Student: The target is an exo-alpha-sialidase from Actinomycetota, possibly just one domain of it: MVDMRNTVHPVAKNPYAAVTNSDVIVSQSFDRGHTWSAPVALALAGDQWMPWGAYDTSGRLRIGTFDRQYDAANHKYDYSVATETGSGTLAFTTSKVSTVSSDPTTGDRWFARTVNPSFPFATSFIGDYSNIAALPSGGVAAYWTDLRETACFGSRCGQGEDAFFATSP

The starting binder is a nanobody: QVQLVESGGGLVRPGGSLRLSCAASGSVSNIVTTGWYRQAPGKQRELVARIISQGQKVYADSVKGRFTISRDNAKNAVYLQMNSLKPEDTAVYYCNAERNGIRKEEYWGQGTQVTVSS

Where do they meet?

Tutor: The site comprises the target's strand residues D23, I25, T93 and T94, and two loop stretches, P39 to G46 and Q69 to A72. The structures and binding changes are all computed predictions, not measurements.

With the nanobody numbered sequentially, its CDR2 residues I52, Q56 and V58 gather around the target's Y70, while R50 hydrogen-bonds to the backbone of Q69, and Q54 to that of T94. Framework L47 rests against the target's A72, and CDR1's V32 against A43. From CDR3, K104 forms a salt bridge with the target's D23 and hydrogen-bonds to the backbone of L44 and G46.

Student: With that as the baseline, what do the replacements I52L in CDR2 and E98I in CDR3 do?

Tutor: Predicted affinity rises sharply, and this mutant becomes the baseline. L52 lies against the target's Q69 and Y70, as isoleucine does. E98 only skims the target's L44 and A45, whereas I98 settles against A43 and A45, although the binder's V32 loosens from A43. A hydrophobic side chain plausibly suits those alanine methyl groups better than a carboxylate, but the two replacements share the credit.

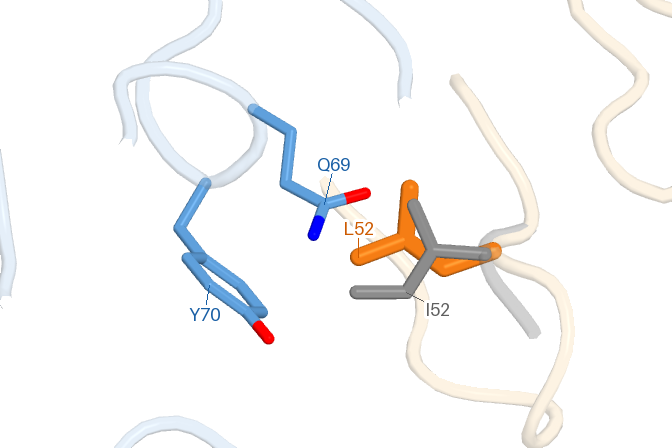
I52L beside the target's Q69 and Y70, with the old side chain gray, the new one orange and target residues blue. Dashes in these pictures mark polar contacts in a single prediction; the text counts only contacts that most of the models share.

Student: What about T33V in CDR1 with I102Y in CDR3?

Tutor: Predicted affinity holds level, so the baseline stays. T33 grazes the target's A45, and valine adds only a faint touch on A43. Position 102 trades a backbone hydrogen bond with the target's A41 for a light contact with V40.

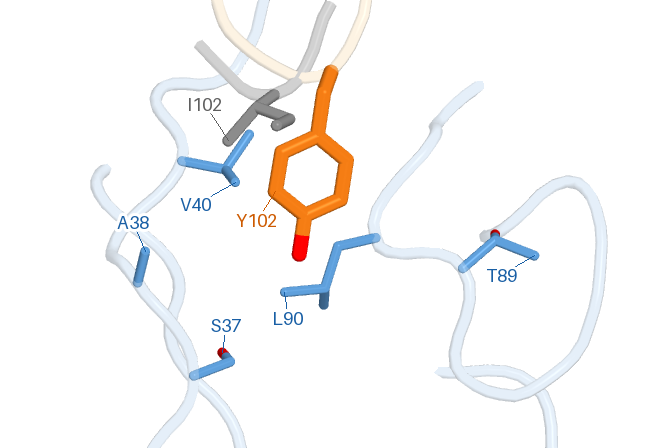
I102Y near the target's S37, A38, V40, T89 and L90, with the old binder laid onto the new pose.

Student: And T33P with Y59W in CDR2 and I98T?

Tutor: That is expected to hurt badly. P33 loses the slight contact with the target's A45, while W59 brushes A72 just as tyrosine does. The smaller, more polar T98 gives up A45 and hardly reaches A43, and the binder's N100 also slips off A43. Poorer coverage of the alanines is a likely cause, though proline may also distort CDR1.

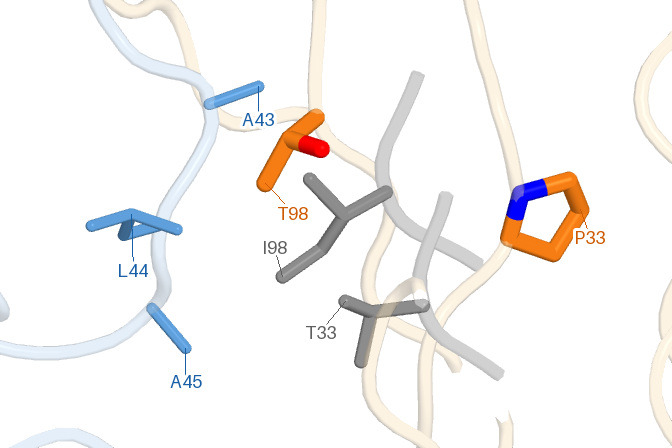
I98T and T33P with the target's A43, L44 and A45.

Student: Suppose we combine V32K, N100G in CDR3, and I102Y.

Tutor: Predicted affinity rises, and all three carry forward into the new baseline. K32 brushes the target's L42 as well as A43, which valine already grazes. G100 has less contact with A43 than asparagine. Y102 exchanges the backbone bond to A41 for glancing contacts with the target's I25, P39, V40 and A41. Such light contacts don't explain the gain. Glycine might let CDR3 bend more comfortably, but its effect isn't isolated.

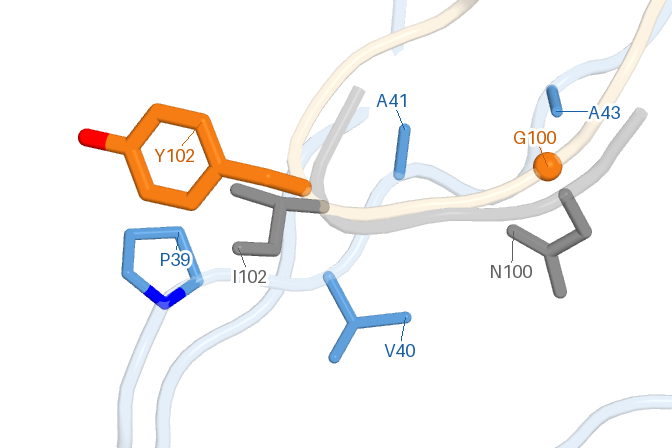
I102Y and N100G near the target's P39, V40, A41 and A43.

Student: How do V58R and K104T fare?

Tutor: Predicted affinity falls steeply, and the binder shifts its pose. V58 sits against the target's Y70 and A72; arginine keeps Y70 and bonds to its backbone, but leaves A72. Threonine at 104 is short and uncharged, and merely grazes the target's D23, A41 and A43. Losing the lysine's salt bridge and its bonds to L44 and G46 probably accounts for much of the fall.

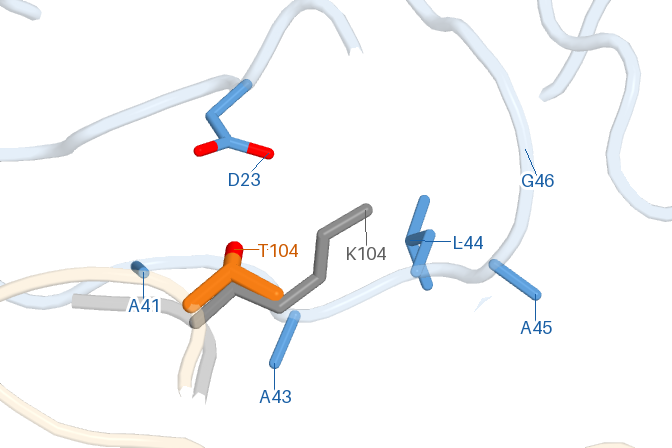
K104T with the target's D23, A41, A43, L44, A45 and G46.

Student: What happens with K32M and, in CDR3, G101V?

Tutor: The pair is expected to hurt. M32 sits more firmly than lysine against the target's A43, but the binder's K104 loses its contact there. G101 makes a backbone-to-backbone hydrogen bond with the target's A41, whereas valine only skims P39, V40 and A41. That bond may need a backbone shape that glycine adopts more easily.

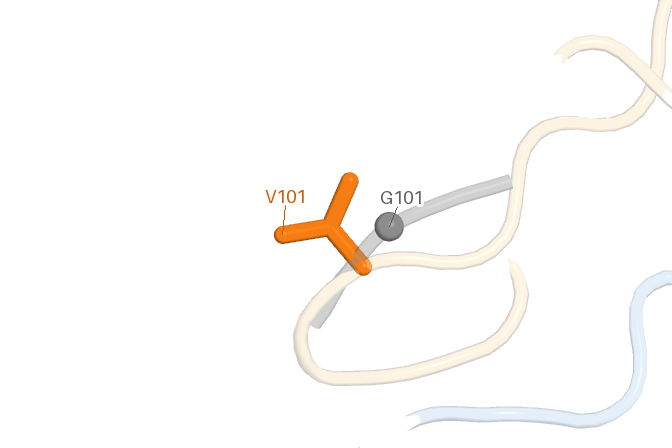
G101V, with no target residue close enough to be drawn.

Student: What of Q54F, V58A and Y59A, all in CDR2?

Tutor: There is a large drop in predicted affinity. Position 54 rests on the target's T93 as either glutamine or phenylalanine, and 59 just brushes A72 either way. The clearest change is at 58, where alanine keeps the target's Y70 but loses A72. It may be too small to span both, though removing the Y59 ring could also unsettle the nanobody itself.

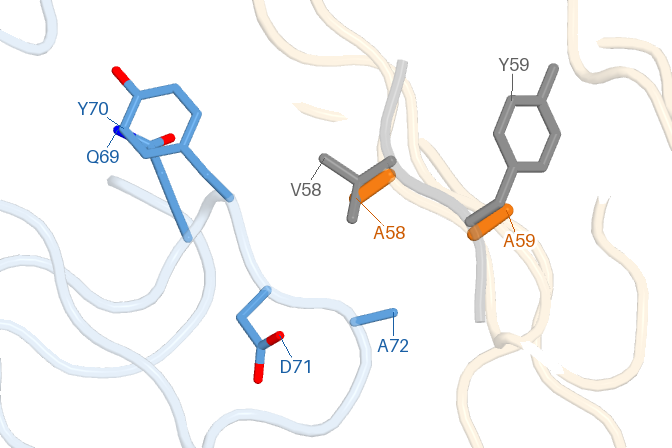
V58A and Y59A beside the target's Q69, Y70, D71 and A72.

Student: And L52H with Y102F?

Tutor: Predicted affinity falls. Unlike leucine, H52 hydrogen-bonds to the target's Q69, but here it leaves Y70. F102 swaps tyrosine's scattered light contacts for a firmer one with the target's P39. The binder's Q54 also gains a bond to the T94 backbone, and its Q56 meets Y70. These additions don't yield a net gain, perhaps because the polar histidine ring suits this spot less well than leucine.

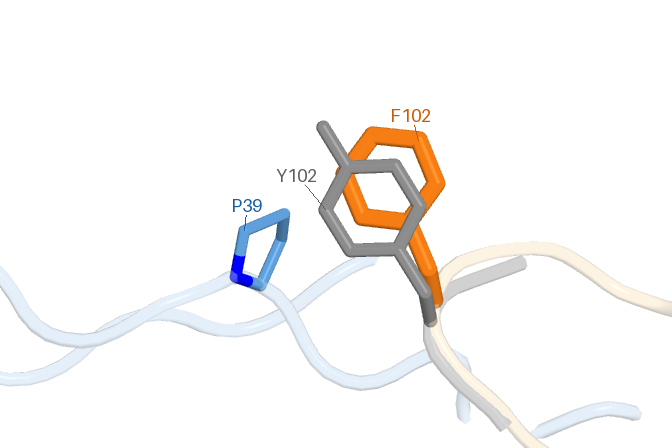
Y102F beside the target's P39.

Student: What does V58K do alongside K104F?

Tutor: It is expected to hurt severely. The mutant has no reliable predicted placement, so its contacts can't be read. By inference, phenylalanine cannot replace the lysine's charge pairing with the target's D23 or its hydrogen bonds, while K58 puts a charge where valine nestles against Y70 and A72.

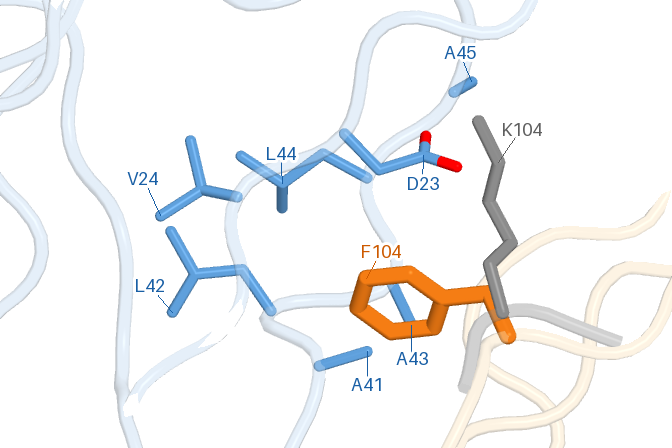
K104F laid onto the baseline's pose, near the target's D23, V24 and A41 to A45.

Student: How about V28T in CDR1 with Q54G?

Tutor: Predicted affinity is essentially unchanged, and the baseline stands. Neither valine nor threonine at 28 has a lasting contact with the target. Glycine at 54 gives up the contact with the target's T93, which therefore looks dispensable.

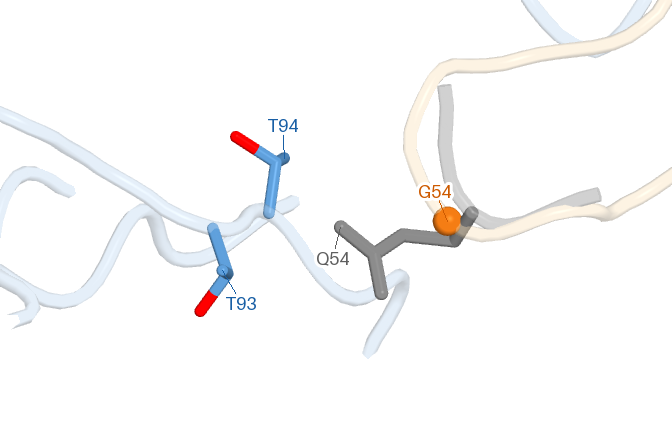
Q54G near the target's T93 and T94.

Student: Take Y102I with its CDR3 neighbor R103Y.

Tutor: These are expected to make little difference, and neither is kept. I102 leans on the target's P39 in place of tyrosine's diffuse contacts. R103 only grazes the target's A41, whereas Y103 lies against K13 and I25. Extra contact along this edge brings no evident benefit.

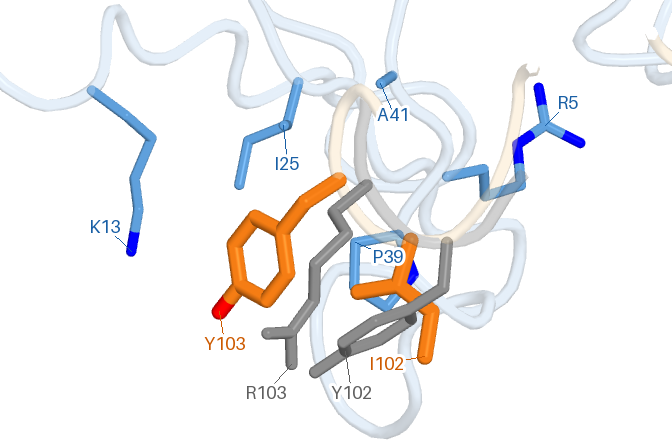
Y102I and R103Y with the target's R5, K13, I25, P39 and A41.

Student: What follows from Q54N with R99V and K104L in CDR3?

Tutor: Predicted affinity drops a long way. N54 trades the target's T93 for a bond to the T94 backbone, the binder's Q56 gains Y70, and position 99 brushes A43 before and after. L104 still lies against the target's D23 and A43, but makes neither the salt bridge nor the backbone bonds. This suggests that filling the space is not enough without lysine's charged tip.

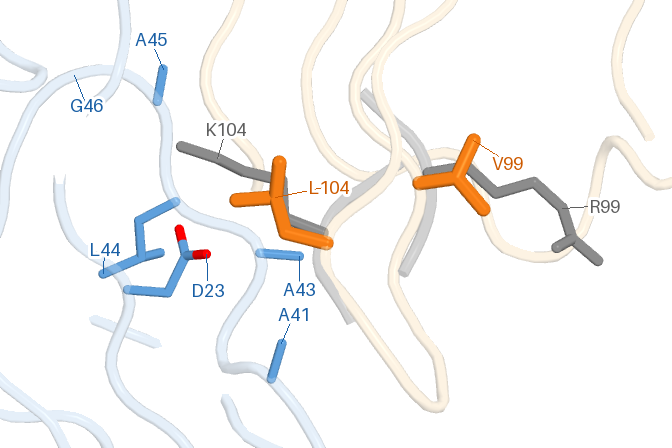
K104L and R99V with the target's D23, A41 and A43 to G46.

Student: And T34M in CDR1, K57T in CDR2, and Y102I?

Tutor: Predicted affinity stays about where it is, as does the baseline. Positions 34 and 57 have no persistent target contact with either side chain. I102 skims the target's I25, P39, V40 and A41 just like tyrosine, so the ring seems unnecessary.

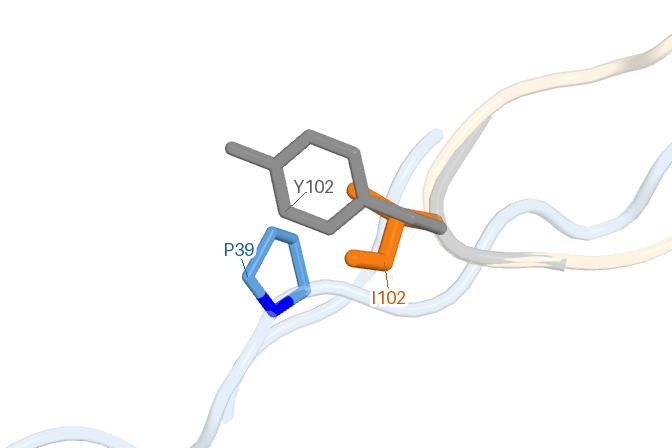
Y102I beside the target's P39.

Student: What about L52K with K104E?

Tutor: Expect a heavy loss in predicted affinity. No trustworthy pose emerges, so the explanation rests on the baseline's contacts. Glutamate would face the target's D23 with a like charge and could not donate hydrogen bonds to the L44 and G46 backbone. K52 would also bring a charge to leucine's place against Q69 and Y70.

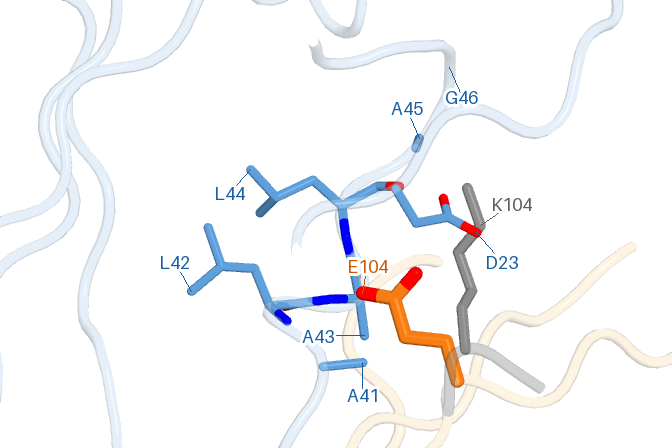
K104E laid onto the baseline's pose, near the target's D23 and A41 to G46.

Student: And L52H together with I98M and G101P?

Tutor: They are expected to hurt a great deal. This time H52 keeps the target's Q69 and Y70, and the binder's Q56 joins it on Y70. M98 retains the target's A43 and A45 and adds L44. P101, however, meets the target's A91 and loses the backbone bond to A41. Proline is rigid and has no amide hydrogen to donate, making it a reasonable suspect, though the other replacements may contribute.

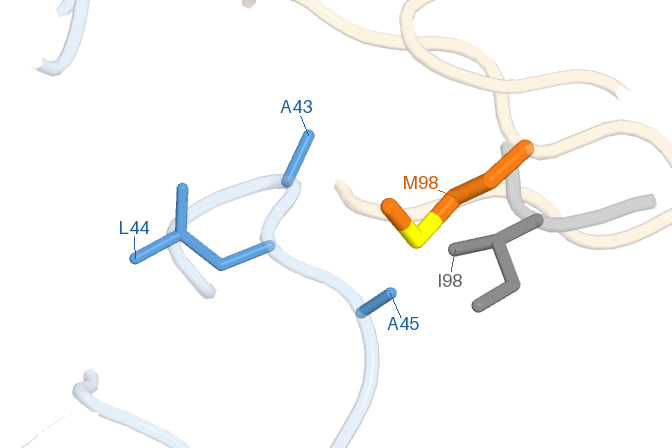
I98M with the target's A43, L44 and A45.

Student: Which design comes out best overall?

Tutor: The baseline carrying V32K, I52L, E98I, N100G and I102Y. Its predicted affinity is far above the start's, and its modelled interface is moderately confident.

Its sequence is: QVQLVESGGGLVRPGGSLRLSCAASGSVSNIKTTGWYRQAPGKQRELVARILSQGQKVYADSVKGRFTISRDNAKNAVYLQMNSLKPEDTAVYYCNAIRGGYRKEEYWGQGTQVTVSS

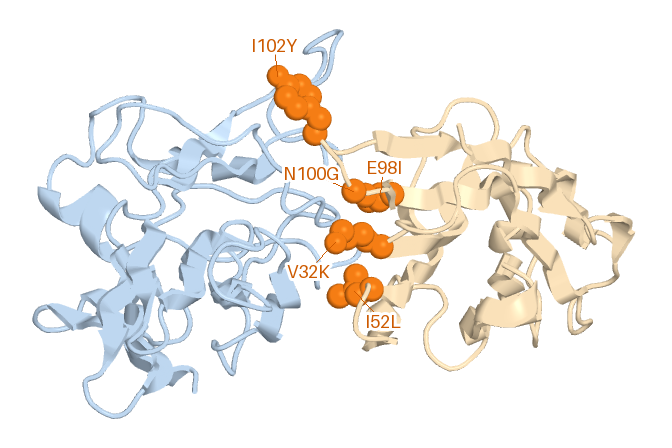
The whole final complex, with the target pale blue, the binder pale orange and side chains that differ from the start as orange spheres.

Student: So what does this target want from a binder?

Tutor: The predictions favor lysine at binder position 104, pairing with the target's D23 and bonding to the L44 and G46 backbone. They favor isoleucine at 98 over the target's A43 and A45, and glycine at 101, bonded to the backbone of A41. Around the target's Q69, Y70 and A72, they favor the medium-sized hydrophobic side chains of L52 and V58. The binder's L47 and R50 also hold that loop, but are never varied. Positions 28, 33, 34, 54, 57, 102 and 103 tolerate at least some change.

Since the replacements come in groups, individual assignments remain inferences. Still, the predictions argue against removing or reversing the charge at 104, placing polar or charged side chains at 52, shrinking or charging 58, putting threonine at 98, and giving up glycine at 101.